Side-chain substitutions in a nanobody against a DNA polymerase

The target is a DNA-directed DNA polymerase from an Actinomycetota bacterium, possibly a single domain of it.

Target sequence: MEDRFKSRRRRVLFDQFDRICLDLTGFYRDVLAVQVGSDAELINSELRPQIEKLAAIGTVTDTIGRIDAIKQARDQLYANVTPLLVFESLFVGLRDARLLVAG

Starting nanobody, numbered sequentially rather than by an antibody scheme: QVQLVESGGGLVQAGGSLRLSCAASGYTLGNSFLGWFRQAPGKEREGVAAMQDDLGIILYADSVKGRFTISRDKGKNTVYLQMDSLKPEDTATYYCAAWVRYSSGSASFQWGQGTQVTVSS

Structure prediction before any mutation:
Amino acid sequence: MEDRFKSRRRRVLFDQFDRICLDLTGFYRDVLAVQVGSDAELINSELRPQIEKLAAIGTVTDTIGRIDAIKQARDQLYANVTPLLVFESLFVGLRDARLLVAG
Amino acid sequence: QVQLVESGGGLVQAGGSLRLSCAASGYTLGNSFLGWFRQAPGKEREGVAAMQDDLGIILYADSVKGRFTISRDKGKNTVYLQMDSLKPEDTATYYCAAWVRYSSGSASFQWGQGTQVTVSS
């Protein structure tokens, strides 16, 4: 069992990063919805102008790659990978999603 | 090698139904991001339906909402598109797609070869 201090710190970081992952998933799900013409009901309806702008810049493939990167990060958090390492890997993945897509 | 093979296309009268299947080999789809796309002659490929079970994502293009249903069978490693109340405007080549993550860490969309759906009036 981990030291009580280390366990508490890791849990606080876990909760923060998990919440960020959930929020980002909802946001990019809305971007995908615009891109496929399924945008009657957005999760983040108050952000529609920003979502539509981002949808026009990227492709469906880019958006799905970003959603997948967030899913990988969340899986790592649940597998007890150190949250800071997970966040750094996610940031790189979100920046470089287009470089990882082969077609 | 990952392969996606669509089946179930054909000629159908308006108002009819078809069920498309997409069987994967060389990769266990699991909870991959899955989608159906279509392309009519002279038009760009467009999204029809998409799903990702773990994230609770199910999306349909507004033009097919209420008529088409995406689903999957994990045991058969297969994704489906049930198409009801078909219209001539649904005439297109239908492609299934899956987001595949390789052991190398790279990932890409894999596409099927397509199956033709023709809806006569």
């Amino acid at each position: 069992m981990e030291d009580r201090f280390k366990s508490r710190r890791r849990r606080v970081l876990f909760d923060q990063f998990d919440r960020i992952c959930l929020d980002l998933t909802g946001f990019y799900r809305d971007v995908l919805a615009v891109q496929v013409g399924s945008d009657a009901e957005l999760i983040n309806s108050e952000l529609r102008p920003q979502i539509e702008k981002l949808a026009a810049i990227g492709t469906v493939t880019d958006t799905i790659g970003r959603i997948d990167a967030i899913k990988q990060a969340r899986d790592q958090l649940y597998a007890n990978v150190t949250p800071l390492l997970v966040f750094e890997s996610l940031f790189v993945g979100l920046r470089d999603a287009r470089l990882l897509v082969a077609g | 090698q990952v392969q996606l093979v669509e089946s179930g296309g054909g000629l159908v009268q308006a108002g009819g139904s078809l069920r498309l299947s997409c069987a994967a080999s060389g990769y266990t789809l699991g909870n991959s991001f899955l989608g159906w796309f279509r392309q009519a002659p002279g038009k760009e490929r467009e999204g029809v339906a998409a799903m990702q079970d773990d994230l609770g994502i199910i999306l349909y293009a507004d033009s097919v909402k209420g008529r088409f249903t995406i689903s999957r069978d994990k045991g058969k490693n297969t994704v489906y598109l049930q198409m009801d109340s078909l219209k001539p405007e649904d005439t297109a080549t239908y492609y299934c797609a899956a987001w595949v993550r390789y052991s190398s860490g790279s990932a890409s969309f894999q596409w099927g070869q397509g199956t033709q759906v023709t809806v006569s009036s």

All structures and binding outcomes here are predictions, with no measurements behind them.

The first trial, p.Ser32Asn, alters a binder CDR1 serine that has no persistent target contact. The variant is predicted to bind far more weakly than the starting design, which remains the reference, meaning the best design so far. No reliable complex emerges, and the contacts do not explain the loss.

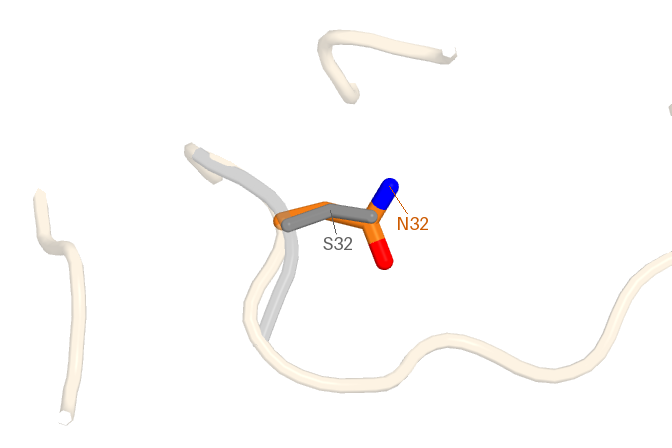
Close-up of p.Ser32Asn, with the old side chain gray and the new one orange; target residues, otherwise blue, are too distant to appear. Here and below, any dashes link polar atoms that lie close in one sampled model; the text follows the consensus of the predictions, so the two can differ.

In CDR3, p.Ala107Ser replaces an alanine that grazes target Leu100 and Val101. Predicted affinity is higher, and the variant becomes the reference. Ser107 forms a main-chain hydrogen bond with the backbone of target Ala102, while binder Leu55 gains contact with target Lys71. Since that bond does not use the hydroxyl, serine may help by adjusting the loop's conformation.

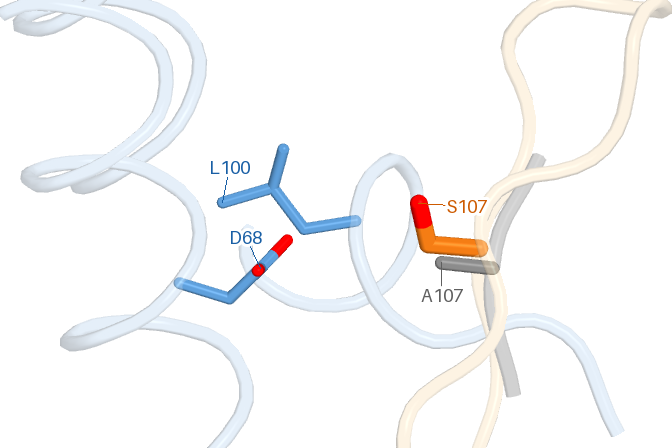
The p.Ala107Ser substitution beside target Asp68 and Leu100.

The substitution p.Leu55Asn changes the CDR2 leucine lying against target Thr25 and Lys71. The predicted effect is strongly negative. The variant cannot be placed with confidence, perhaps because a polar amide is a poor partner for the threonine methyl group and the lysine's hydrocarbon stem.

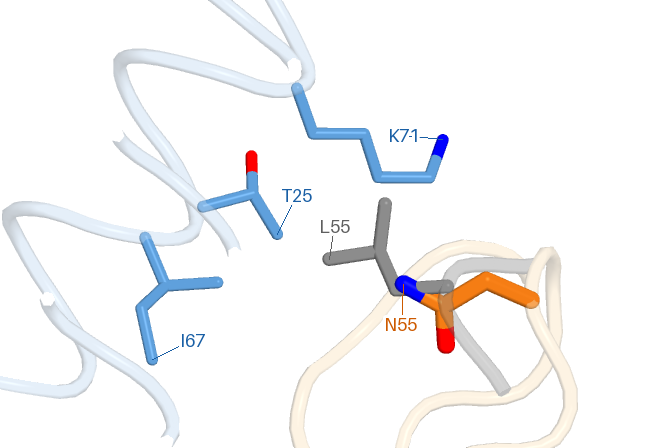
The p.Leu55Asn variant overlaid on the reference pose, with target Thr25, Ile67 and Lys71.

Next, p.Phe109Leu replaces a CDR3 ring that rests on target Thr61 and Ile64. This is predicted to strengthen binding and is carried forward. Leucine keeps the same partners, suggesting that a smaller, more flexible hydrophobic group fits this surface more comfortably.

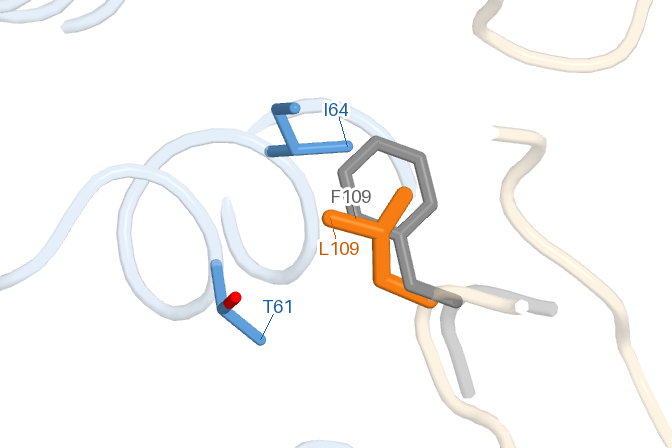
The p.Phe109Leu substitution with target Thr61 and Ile64.

With p.Leu55Ala, the binder leucine contacting target Thr25 and Lys71 is shortened. Predicted affinity is much lower. Alanine scarcely reaches Thr25, the binder shifts, and its Gln52 and Leu109 lose target Lys71 and Thr61, respectively. Together with the asparagine result, this suggests that position 55 needs both reach and nonpolar character.

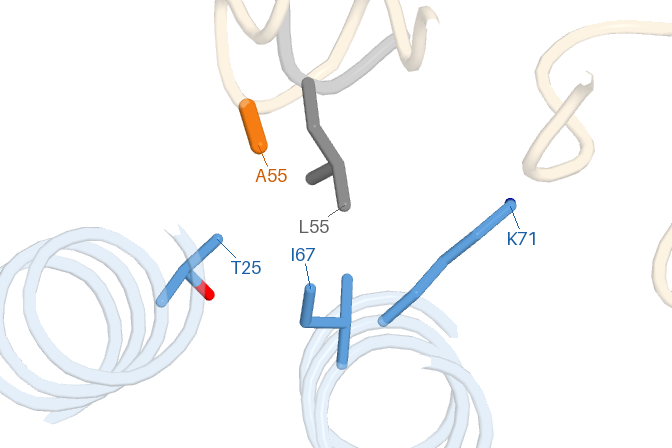
The p.Leu55Ala substitution near target Thr25, Ile67 and Lys71.

In CDR1, p.Phe33Arg replaces a ring seated against target Leu32, Ile64 and Ile67. The variant is predicted to bind much more weakly. It has no dependable binding mode, plausibly because burying a charge among these aliphatic side chains is costly.

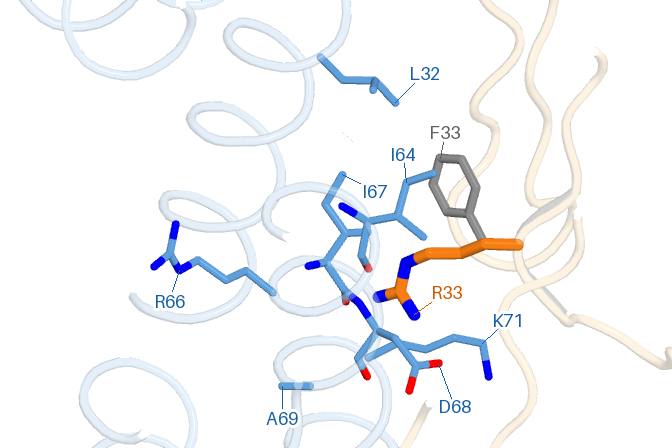
The p.Phe33Arg variant overlaid on the reference pose, with target residues including Leu32, Ile64 and Ile67.

The trial of p.Phe33Tyr adds a hydroxyl to that ring on the same hydrophobic patch. This is predicted to weaken binding greatly. The binder moves, and Tyr33 retains only target Ile64. The patch probably lacks room or a hydrogen-bond partner for the hydroxyl, so aromatic character alone seems insufficient.

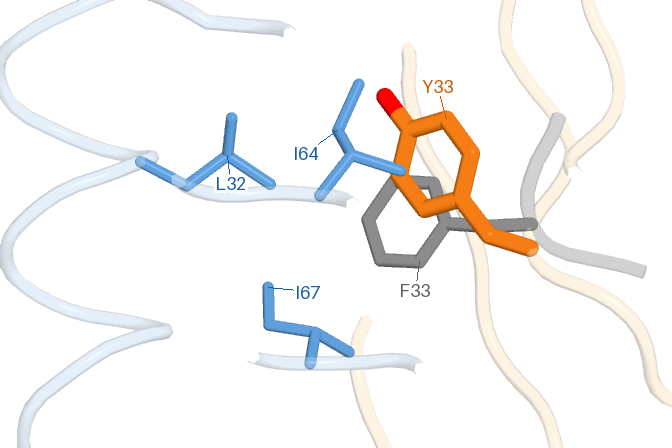
The p.Phe33Tyr substitution with target Leu32, Ile64 and Ile67.

In CDR3, p.Arg101Leu replaces an arginine that forms a salt bridge with target Asp68, touches Gln72 and lies near the like-charged Lys71. Predicted affinity is far lower. No convincing complex is obtained, and losing the charge pair is a likely cause.

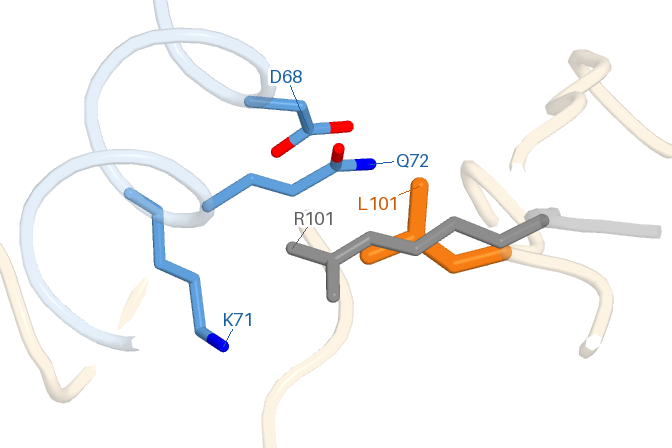
The p.Arg101Leu substitution beside target Asp68, Lys71 and Gln72.

The substitution p.Ser107Tyr enlarges a binder serine that, in the current reference, lightly contacts target Leu100, Val101 and Ala102. The predicted effect is sharply negative. The binder's placement becomes uncertain, possibly because the ring crowds the meeting point of CDR3 and this target loop.

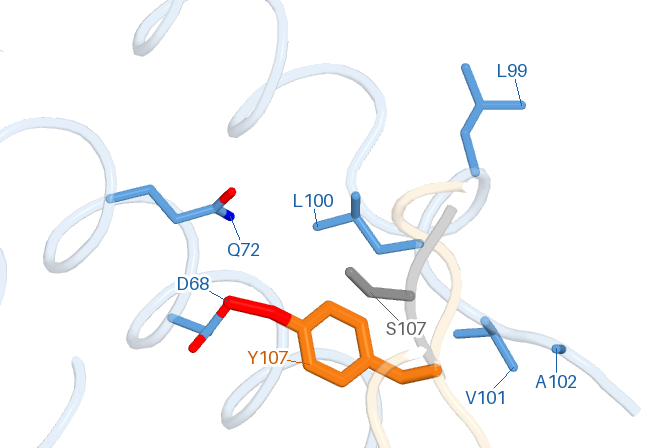
The p.Ser107Tyr substitution with target Asp68, Gln72 and Leu99 through Ala102.

With p.Ser107Ile, the serine skimming that loop becomes a branched hydrophobic residue. The variant is predicted to bind more weakly. Ile107 presses against target Asp68, binder Trp99 trades target Gly65 for Val60 and Thr61, and framework Phe37 loses target Val60. With serine ahead of alanine, isoleucine and tyrosine, the position appears to suit a small polar residue.

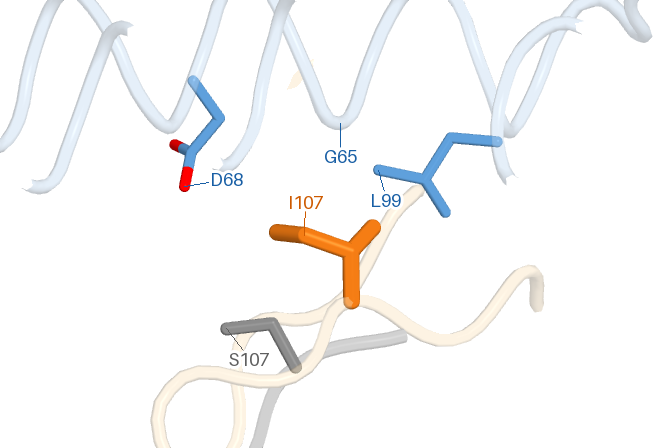
The p.Ser107Ile substitution near target Gly65, Asp68 and Leu99.

Next, p.Arg101Lys exchanges the binder's basic group that pairs with target Asp68 and touches Gln72. Predicted affinity is essentially unchanged, and the reference keeps arginine. Lysine preserves the Asp68 bridge, although the Gln72 contact disappears, as does a bridge from framework Lys65 to target Asp39. Set beside leucine, this suggests that positive charge matters more here than exact shape.

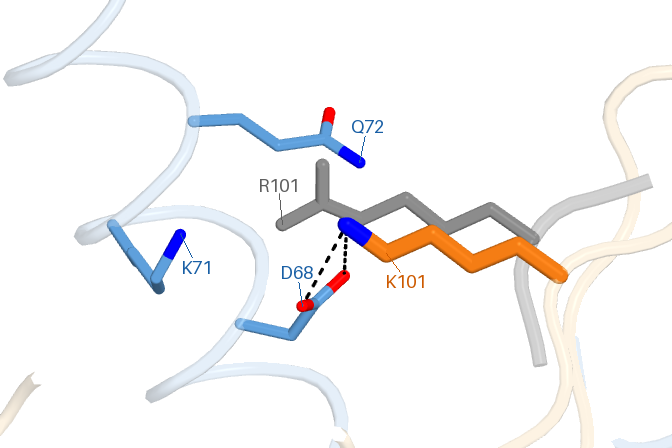
The p.Arg101Lys substitution with target Asp68, Lys71 and Gln72.

The trial of p.Ser108Thr adds a methyl group to a CDR3 residue with no lasting target contact. The predicted effect is neutral, and serine stays. Threonine also finds no steady partner, which may explain the indifference.

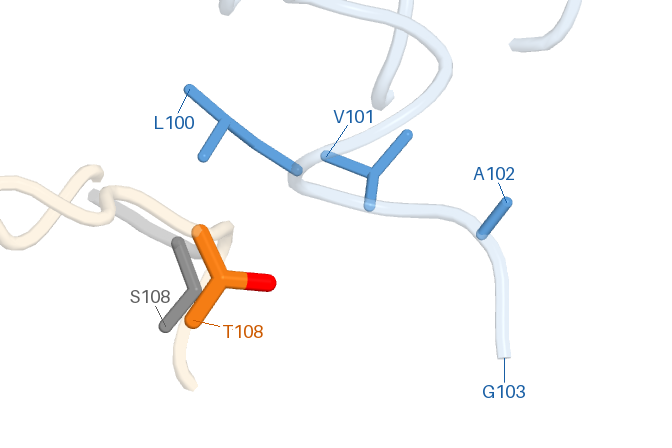
The p.Ser108Thr substitution alongside target Leu100 through Gly103.

In CDR2, p.Ile57Glu replaces an isoleucine lying against target Arg29 and Ile67. It is predicted to weaken binding severely. Although glutamate could in principle pair with Arg29, no trustworthy arrangement results. The site probably depends on nonpolar contact with Ile67 and the arginine's stem.

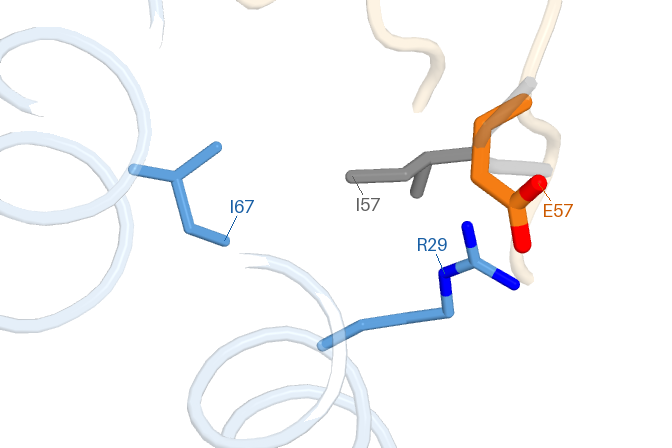
The p.Ile57Glu variant overlaid on the reference pose, with target Arg29 and Ile67.

The substitution p.Leu109Trp enlarges the binder leucine touching target Thr61 and Ile64. Predicted affinity is much lower. Tryptophan keeps these partners and even adds a hydrogen bond to Thr61, so the contacts do not account for the drop. The preference for leucine over both aromatic residues points to a possible cost of bulk.

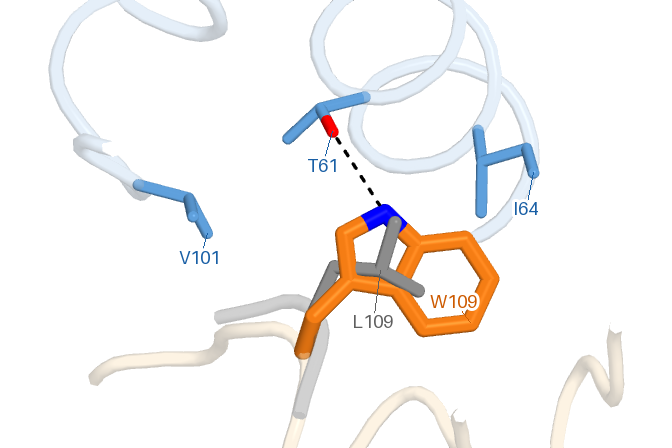
The p.Leu109Trp substitution with target Thr61, Ile64 and Val101.

In CDR3, p.Trp99Val replaces an indole that covers target Ile64, Gly65 and Asp68 and hydrogen-bonds to Asp68. The variant is predicted to bind more tightly and becomes the reference. Valine touches only Asp68, but binder Ile57, Leu59 and Ser106 gain contacts with target Thr25, Arg29 and Val101, respectively. Removing the large ring may let the surrounding interface settle closer.

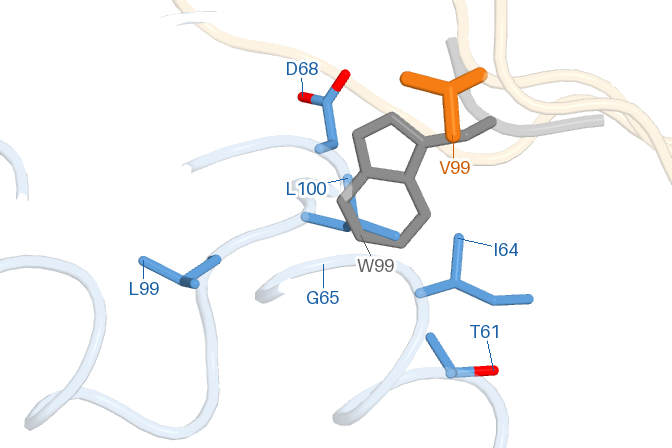
The p.Trp99Val substitution among target residues including Ile64, Gly65 and Asp68.

With p.Ser106Ala, the CDR3 serine against target Val101 loses its hydroxyl. Predicted affinity stays about level, and serine is retained. Alanine makes the same contact, so the hydroxyl seems dispensable.

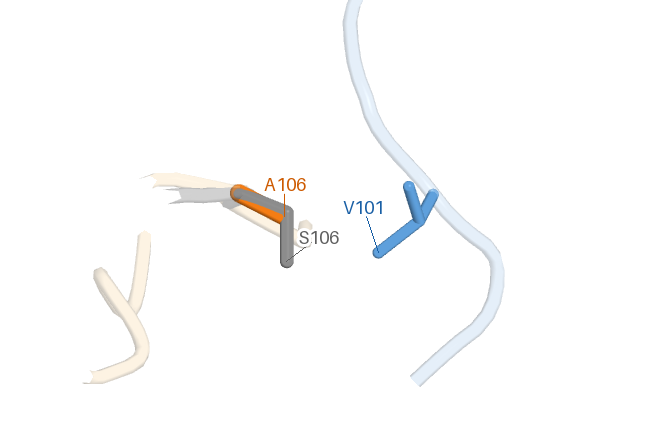
The p.Ser106Ala substitution beside target Val101.

In CDR2, p.Gln52Tyr replaces a glutamine that leans on target Lys71. The predicted effect is negative, and the reference stands. Tyrosine keeps Lys71 and reaches target Ile67, but binder Phe33 loses target Leu32 and Ile67. The new ring may displace a more valuable neighbor.

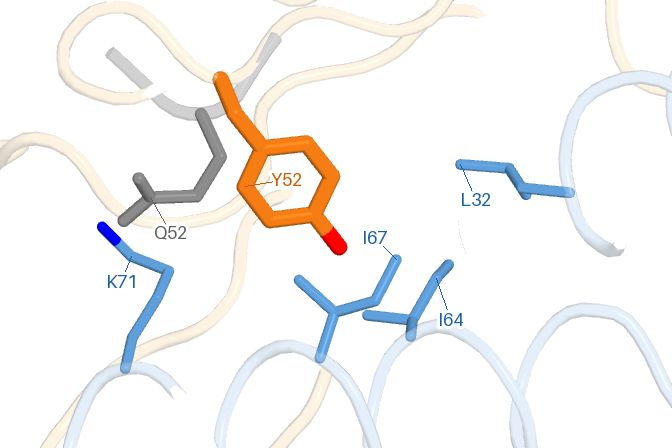
The p.Gln52Tyr substitution with target Leu32, Ile64, Ile67 and Lys71.

The best design overall is p.Trp99Val/p.Ala107Ser/p.Phe109Leu, which is predicted to bind far more tightly than the starting nanobody and has a confidently modelled interface.

Final sequence: QVQLVESGGGLVQAGGSLRLSCAASGYTLGNSFLGWFRQAPGKEREGVAAMQDDLGIILYADSVKGRFTISRDKGKNTVYLQMDSLKPEDTATYYCAAVVRYSSGSSSLQWGQGTQVTVSS

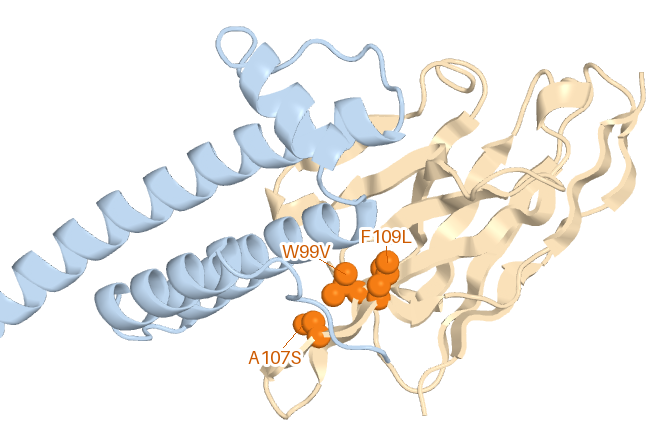
The final complex, with the target pale blue, the binder pale orange and the substituted side chains as orange spheres.

Against this target, the predictions favor a nonpolar center: binder Phe33 on the helical patch of target Leu32, Ile64 and Ile67, with binder Leu55 and Ile57 covering target Thr25, Arg29, Ile67 and Lys71. Binder Phe37 and Leu59 extend this surface, and framework Tyr60, Asp62 and Lys65 meet the target loop from Gly37 to Asp39, although these positions are untested.

In CDR3, the predictions favor moderate aliphatic side chains at 99 and 109, a positive charge at 101 and a small polar residue at 107. In the final model, binder Arg101 pairs with target Asp75 instead of Asp68, while Ser107 hydrogen-bonds to target Asp68 and the backbone of Val101. The predictions disfavor added polarity or charge at binder positions 33, 55 and 57, shortening at 55, asparagine at 32, loss of charge at 101, and large rings at 52, 99, 107 and 109, even where a ring adds contacts of its own.